Student: The target is a bacterial EfeO-type cupredoxin-like domain-containing protein, with this sequence: MIRIRRLTVLLGLLVVLSAGQASASHTGLLFGASSRVVITMSEWKFSPATITLPAGESVDLVLENKGTQSHVFMVYPAPKTPYKLASDWWEYALERTYFQGMGEIIVHRRYDFVVSGTRLAEVAVEPGKTVTLTFTPGKKGRFEIGCHLPTGRGSHYAAGMKGLLIVR

The starting nanobody is: QVQLQESGGGLVQAGGSLRLSCAASGISLGGNMIAWYRQTPGKQRERIAIIFGANYKEYVDSVKGRFTISRDDAKNTMYLQMNSLIPEDTAVYYCNLYAPTPIGVEKFWGRGTQVTVSS

A model of the two together, with the target as the first chain:
């Protein structure tokens, strides 16, 4: 008999919030976030390359793709030694996602989705699109930001698409 | 509902060939990372072949030159052509898909198919 209670990607509860857009001043905060931080993606960079988020405070992290190709936003502890294969590095980043063990994260695309942080390993953003993450960073420290999409024998990361997240 | 179904496993003599298939339903394989893994008893699952998008492919050294990963978008099916099989290739073979969903990014696994290479 196959067990029905496998690890599910679906959250146990979908929190349906009546998202009245708070008329936050010029900051445009969502869901009561305390601050808003914007990072843009292009070929081949994150701008700014370093972002700082406050530990214990809800933030809106706005991911804008101003490039011509799809990009992913991944956050993870920097590995001690760079991986030789792009797929091994990508898998490391997925398995070590900063969001692991974090509670609910709201992913704002065309619609709002509530996901467990443990299930949020990379955030894809298509050309010309914006995705916003509303979450409360818990773990303090320094973490690598990367786009590990492969290109032929390389990756966007190898082309320079990397950055730094500081949580303090 | 996303489902992955492997087929084509079985018993083969060393030096022989098999072709594994992974049929997907509920999601398109195109544009997603799809991979073959294998697992021998007592060991961790090992990724052996990967395909992204159109044609980016990687293989571990132990299968390079003998195995070929491919995809048929019209059939929504991934394949693993396995040639020059050796007893060390005996394992359960799994297909794997990493795909975006409306709620995030999700990994999907097939149930596995046994490959046994006799000496």
């Amino acid at each position: 008999m196959i067990r029905i209670r496998r690890l599910t990607v679906l959250l146990g509860l979908l929190v349906v919030l009546s998202a009245g857009q708070a008329s936050a001043s010029h900051t445009g905060l969502l869901f009561g976030a305390s601050s808003r931080v914007v990072i843009t993606m292009s070929e081949w960079k994150f701008s700014p390359a370093t972002i700082t988020l406050p530990a214990g405070e809800s933030v809106d992290l706005v991911l804008e793709n101003k490039g011509t190709q799809s990009h992913v936003f991944m956050v993870y502890p920097a590995p001690k030694t760079p991986y030789k294969l792009a797929s091994d590095w990508w898998e490391y980043a997925l398995e070590r996602t900063y969001f692991q063990g974090m509670g609910e994260i709201i992913v704002h695309r065309r619609y709002d989705f509530v996901v467990s942080g443990t299930r949020l390993a990379e955030v894809a953003v298509e050309p010309g699109k914006t995705v916003t993450l509303t979450f409360t960073p818990g773990k303090k420290g320094r973490f690598e930001i990367g786009c590990h999409l492969p290109t032929g024998r390389g990756s966007h990361y190898a082309a320079g698409m990397k950055g730094l997240l500081i949580v303090r | 509902q996303v489902q992955l179904q492997e087929s084509g496993g079985g018993l083969v003599q060393a030096g022989g060939s098999l072709r594994l298939s992974c049929a997907a339903s509920g999601i398109s394989l195109g544009g997603n990372m799809i991979a073959w893994y294998r697992q021998t008893p007592g060991k961790q699952r090992e990724r052996i072949a990967i395909i992204f998008g159109a044609n980016y492919k990687e293989y571990v050294d132990s299968v390079k030159g003998r195995f070929t990963i491919s995809r048929d978008d019209a059939k929504n099916t991934m394949y693993l052509q396995m040639n020059s099989l050796i007893p060390e290739d005996t394992a359960v073979y799994y297909c794997n898909l990493y795909a975006p969903t409306p709620i995030g990014v999700e990994k999907f696994w097939g149930r596995g198919t046994q490959v046994t290479v006799s000496s």

Tutor: Every structure and binding outcome here is computed, and none is measured.

Student: Numbering the nanobody sequentially, what does P100→H in CDR3 do?

Tutor: It is predicted to boost binding. Proline has no stable contact, whereas histidine hydrogen-bonds to target E122, plausibly by offering the acid a donor that proline lacks. The pose shifts, and binder E58 settles against target S87. This becomes the template.

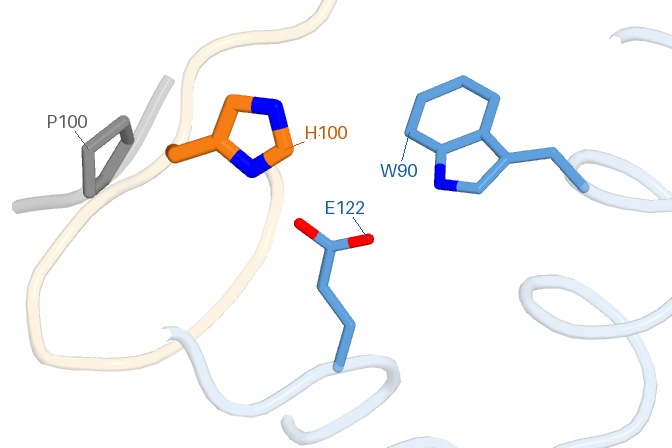
P100→H near target W90 and E122, with the old side chain gray, the new one orange and target residues blue. Throughout, dashed lines are the polar contacts of just the one model drawn; the text follows the consensus of the predictions, so the two can differ.

Student: What about H100→V?

Tutor: The modelled interface deteriorates sharply, and no reliable pose emerges. Valine cannot make histidine's hydrogen bond to target E122. Proline lacks that bond too, so valine's branched shape may also disturb the loop. We keep H100.

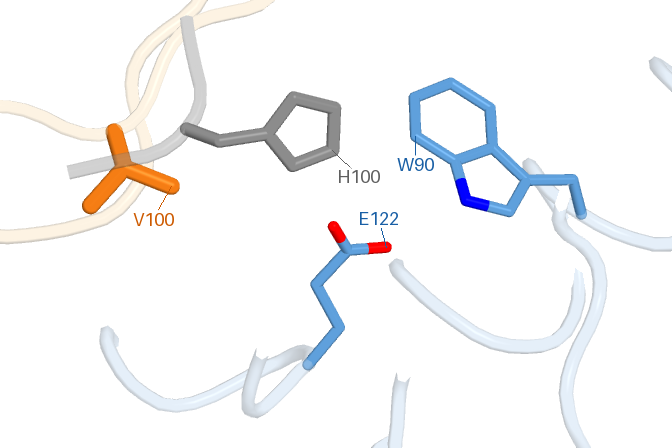
H100→V laid onto the earlier pose, beside target W90 and E122.

Student: And P102→W, further along CDR3?

Tutor: That underperforms in silico, so the template stands. Proline rests against target F113, but tryptophan only grazes target L10 and L13. The pose moves, and binder I103 loses F113 as well. The bulky ring seems to displace the loop from this hydrophobic patch.

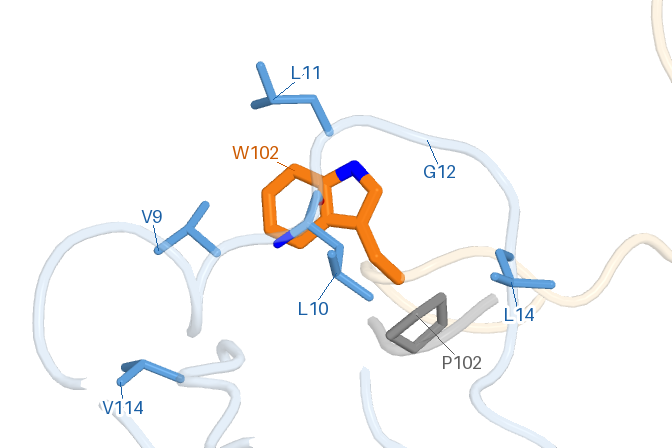
P102→W near target L10, L11 and V114, with the old binder laid onto the new pose.

Student: How does G104→K/K107→L fare in the same loop?

Tutor: The pair is predicted to diminish binding and is dropped. In the template, G104 brushes target R119 and E122, while binder K107 forms a salt bridge with target E95. Leucine cannot keep that bridge, and the new lysine might repel R119. With an uncertain pose and both changes made together, the cause stays open.

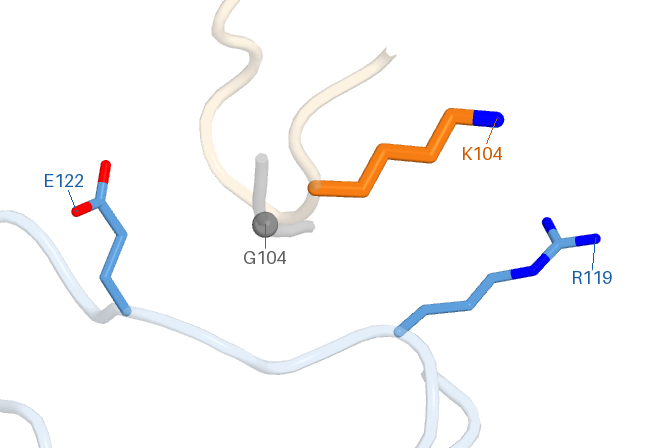
G104→K with target R119 and E122.

Student: What happens with F52→W in CDR2?

Tutor: This version is predicted to bind more tightly and becomes the template. Phenylalanine lies against target L149 and P150. Tryptophan keeps both and reaches target W90, which binder V105 now touches too. The broader ring probably covers more nonpolar surface in this setting.

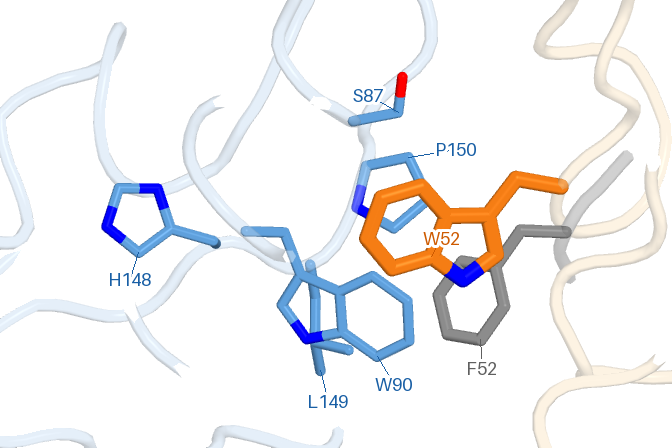
F52→W among target S87, W90, H148, L149 and P150.

Student: Back in CDR3, what about G104→E?

Tutor: Predicted binding is essentially unchanged. Glycine skims target R119 and E122, and glutamate merely skims R119. Despite the opposite charges, no salt bridge appears, so G104 stays.

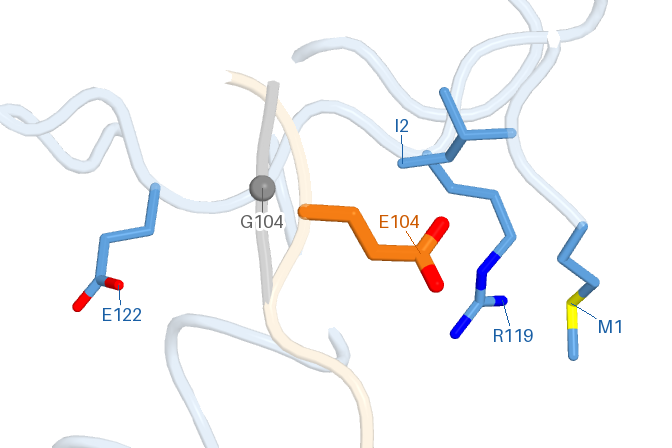
G104→E near target I2, R119 and E122.

Student: Take I50→Q/Y56→I/P102→E/I103→Q, across CDR2 and CDR3.

Tutor: The modelled interface deteriorates, and we keep the template. Q50 presses closer to target S87 than isoleucine does. I56 holds target P150 and adds T151, but gives up tyrosine's contacts with A86 and G154. E102 preserves proline's contacts, while Q103 keeps target F113 and loses V115. As the pose shifts, binder E58 also loses its hydrogen bonds to the backbone of target A86 and S87. Either the lost packing or the lost bonds could matter, and no single change can be blamed.

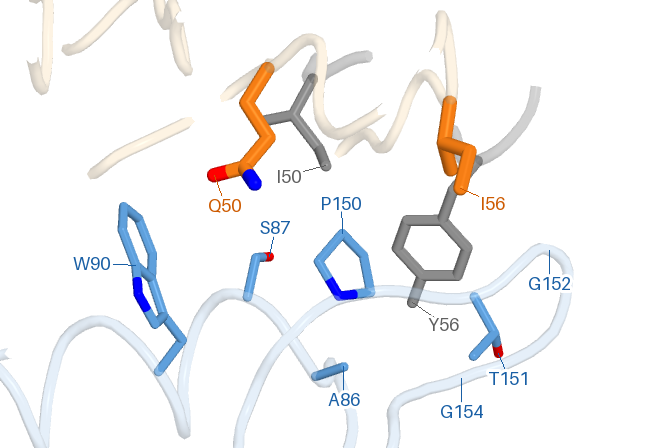
Y56→I/I50→Q with target A86, S87, P150, T151 and G154.

Student: What does G104→T do?

Tutor: It performs about the same in silico. Where glycine makes only glancing contact, threonine hydrogen-bonds to the backbone of target R119 in a shifted pose. An extra bond need not bring a net gain, and the template keeps glycine.

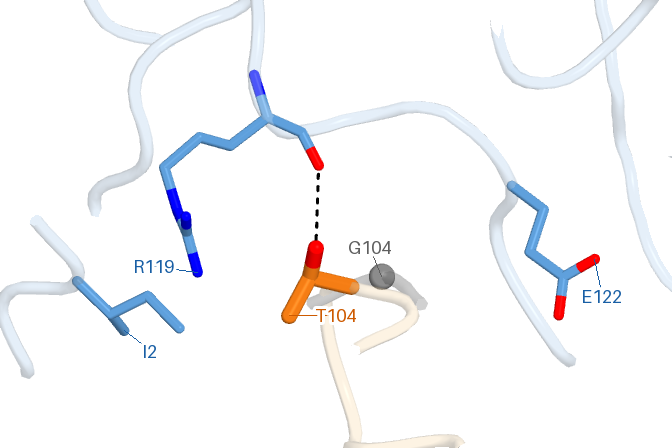
G104→T beside target I2, R119 and E122.

Student: And W52→T/H100→V together?

Tutor: That design is predicted to bind far more weakly, with no dependable pose, and is set aside. It removes the tryptophan lying against target W90, L149 and P150, and the histidine that touches W90 and bonds to E122. H100→V alone already causes a large drop, so we learn little about threonine.

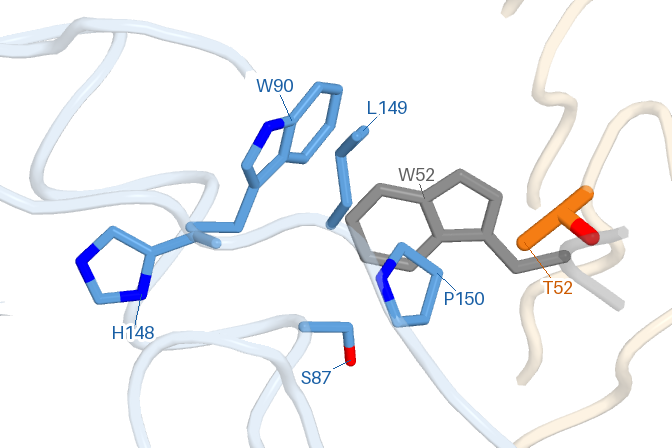
W52→T with target S87, W90, L149 and P150.

Student: How about V105→F in CDR3?

Tutor: It is predicted to diminish binding. Valine nestles among target W90, L94 and E122. Phenylalanine keeps L94 and reaches A121, but loses the other two. A compact side chain seems to fit better here, and V105 stays.

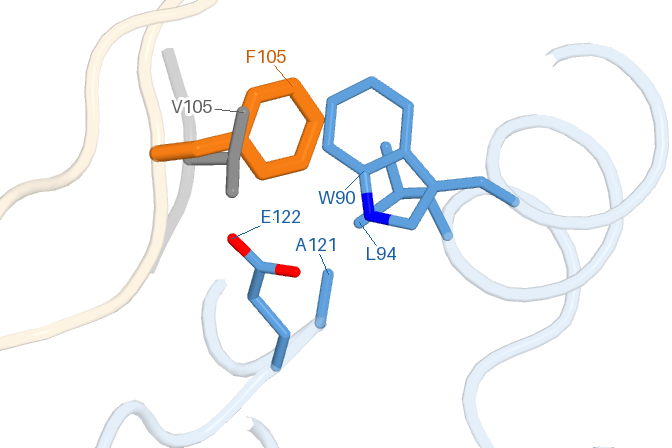
V105→F among target W90, L94, A121 and E122.

Student: What comes of M33→P/I103→Y, in CDR1 and CDR3?

Tutor: The pair outperforms the template in silico and replaces it. P33 touches target W90, as methionine does. Y103 keeps target F113, loses V115 and gains a backbone hydrogen bond with R119. The pose shifts, bringing binder Y37 into a hydrogen bond with target E91, binder R47 against E91 and binder I50 against W90, though some contacts elsewhere go. Closer seating on this target helix may explain the gain, but neither change can claim it alone.

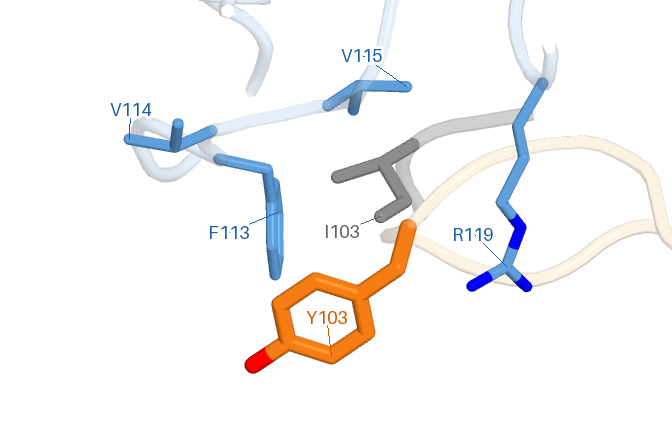
I103→Y near target F113, V115 and R119, with the old binder laid onto the new pose.

Student: What about G104→P on this template?

Tutor: The modelled interface deteriorates, so glycine remains. Proline leans on target R119, which glycine hardly reaches, but binder V105 loses its backbone-to-backbone hydrogen bond with R119, and binder Y37 loses its bond to target E91. Proline's rigid ring may bend the loop away from that backbone pairing.

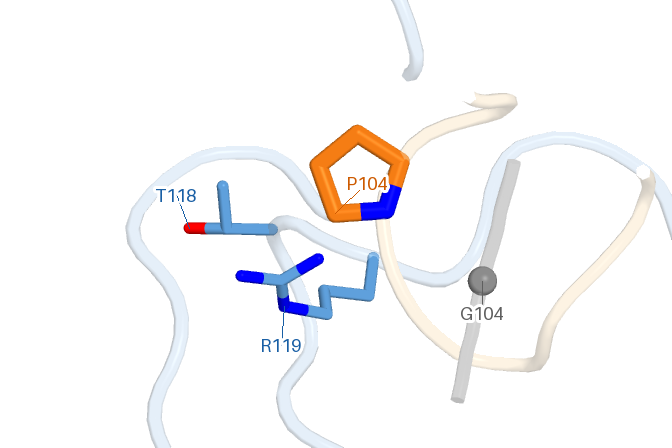
G104→P beside target T118 and R119, with the old binder laid onto the new pose.

Student: Consider Y59→L in CDR2 with P102→A/G104→T/V105→Y.

Tutor: The combination is predicted to bind more weakly and is not kept. L59 loses a faint contact with target L85, and A102 lets go of F113. T104 rests on target R119, while Y105 trades valine's backbone bond with R119 for packing against L94. Binder H100 also loses its bond to target E122, and binder E106 its salt bridge with R119. CDR3 appears to be loosened, though the changes cannot be separated.

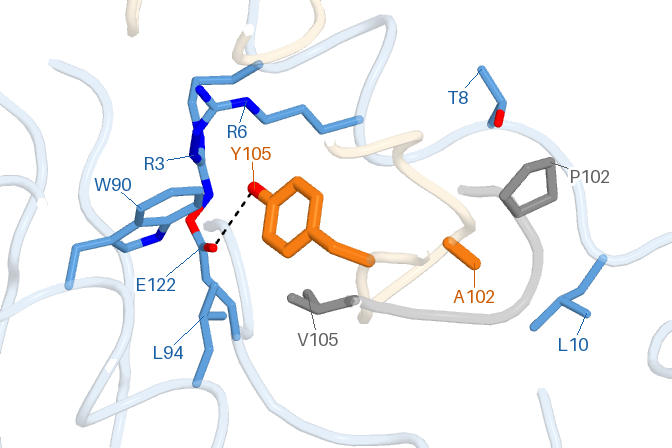
V105→Y/P102→A with target residues including L10, W90, L94 and E122.

Student: And E58→Y in CDR2 with P102→M/G104→Y/E106→Q?

Tutor: It underperforms badly in silico, leaving the template in place. Y58 still touches target L85 but loses glutamate's hydrogen bonds to A86 and S87. M102 leaves target F113, and neutral Q106 forfeits the salt bridge with R119. Y104 packs against R119, and in the shifted pose binder Y56 bonds to S87, but these apparently cannot offset losses in both loops.

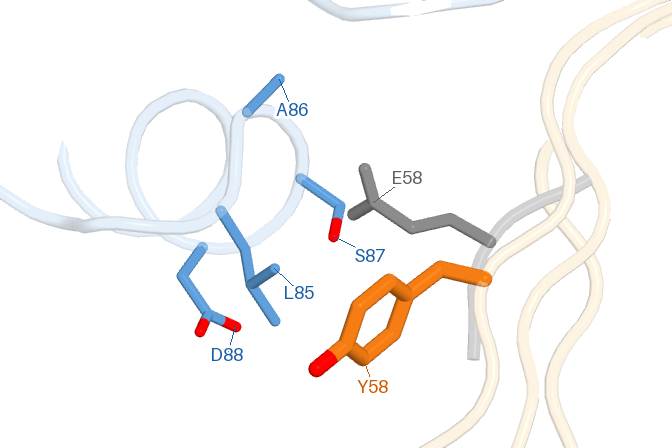
E58→Y beside target L85, A86, S87 and D88.

Student: What if we reverse an earlier change with W52→F?

Tutor: Predicted binding holds about level, and W52 stays. Both rings contact target A86, S87, W90 and P150. Phenylalanine reaches W90 in this pose, which may be why tryptophan's earlier advantage disappears. A change's value can depend on the rest of the design.

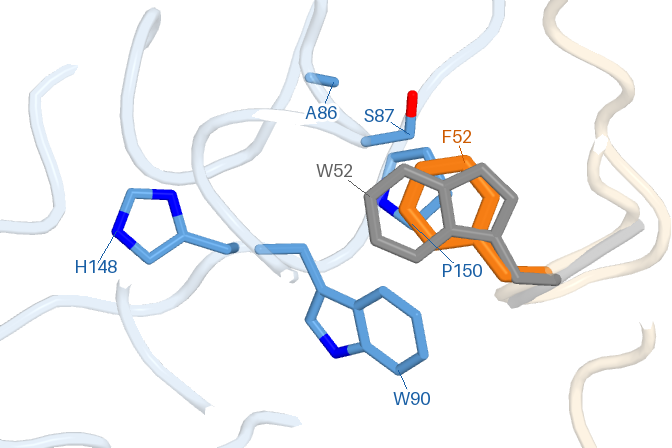
W52→F among target A86, S87, W90 and P150, with the old binder laid onto the new pose.

Student: How does W52→L/V105→F do?

Tutor: It is predicted to diminish binding, so neither change carries forward. Leucine keeps target S87, W90 and P150 but loses A86. F105 retains the backbone bond with target R119 and adds L94 and A121, while binder Y56 loses target T151. The contacts do not clearly explain the drop, and since V105→F underperforms alone on an earlier template, leucine may not be responsible.

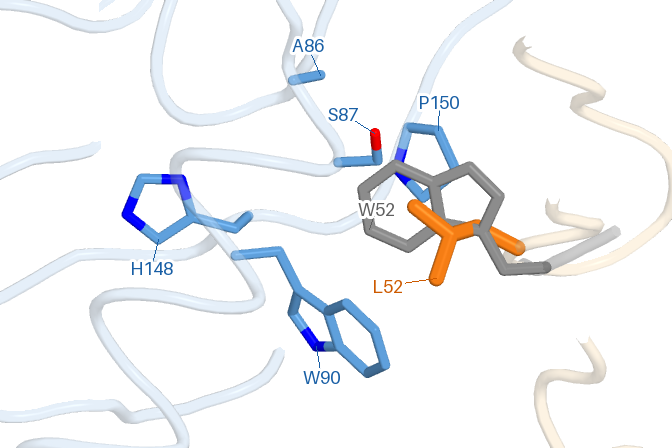
W52→L with target A86, S87, W90 and P150.

Student: What about W52→I/Y56→Q, both in CDR2?

Tutor: The modelled interface deteriorates greatly, and the template stands. Isoleucine keeps most of tryptophan's contacts but loses target A86. Y56 lies along target P150, T151 and G152. In a shifted pose, glutamine keeps only G152 of these and hydrogen-bonds to the backbone of G152 and G154. Those bonds seem a poor substitute for aromatic packing, though both rings go at once.

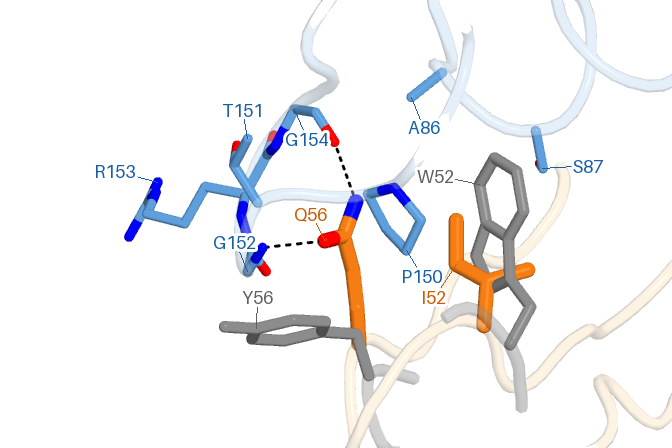
W52→I/Y56→Q near target A86, S87, P150, G152 and G154.

Student: And G53→S in CDR2 with Y98→F/Y103→V/G104→T in CDR3?

Tutor: This set is predicted to boost binding and becomes the template. S53 has no lasting contact, where glycine grazes target P150. F98 keeps target W90 and L94 and adds E91. V103 gives up tyrosine's backbone bond with target R119 but tucks among target I2, V107, F113 and V115, while T104 rests on R119. Binder P102 regains a backbone hydrogen bond with target R109, and binder V105 swaps its R119 bond for packing against target L94 and E122. Better hydrophobic fit is a plausible reason, but no change is isolated.

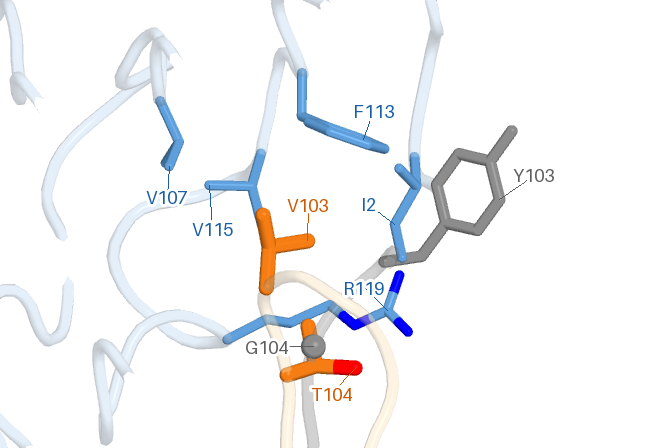
Y103→V/G104→T with target I2, V107, F113, V115 and R119, the old binder laid onto the new pose.

Student: Which design is best overall?

Tutor: That latest template, which has a confidently modelled interface and is predicted to bind far more tightly than the start. It carries M33→P/F52→W/G53→S/Y98→F/P100→H/I103→V/G104→T: QVQLQESGGGLVQAGGSLRLSCAASGISLGGNPIAWYRQTPGKQRERIAIIWSANYKEYVDSVKGRFTISRDDAKNTMYLQMNSLIPEDTAVYYCNLFAHTPVTVEKFWGRGTQVTVSS

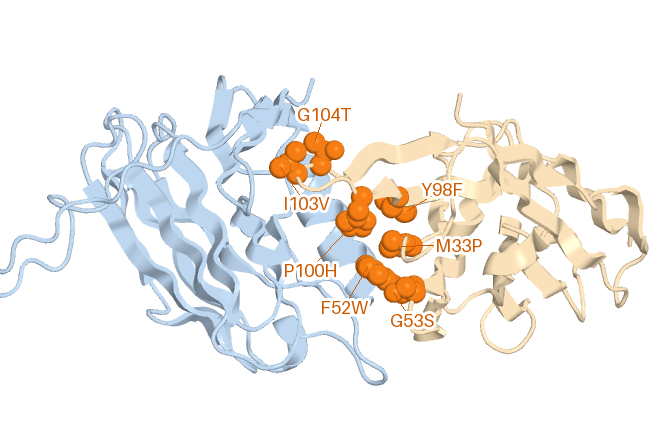
The final complex, with the target pale blue, the binder pale orange and side chains that differ from the start as orange spheres.

Student: So what does this target want from a binder?

Tutor: The predictions favor aromatic cover for target W90, L94 and the P150 loop, supplied by tryptophan or phenylalanine at binder 52, along with Y56 and F98. They favor histidine at binder 100, bonding to target E122. Near target F113, the best design places proline at 102 and a hydrophobic side chain at 103, with compact V105 against target L94.

Polar partners surround that packing, although they are not tested singly. Binder Y37, R47 and K107 engage target E91, with R47 also pairing with D88 and K107 with E95. Binder E58 bonds to target A86 and S87, binder D61 pairs with target K84, and binder E106 with target R119.

Binder position 104 tolerates glycine, threonine or glutamate. The predictions disfavor proline there, valine at 100, tryptophan at 102 and large rings at 105, as well as combinations that strip CDR2 of its aromatic rings or remove the acids at 58 and 106.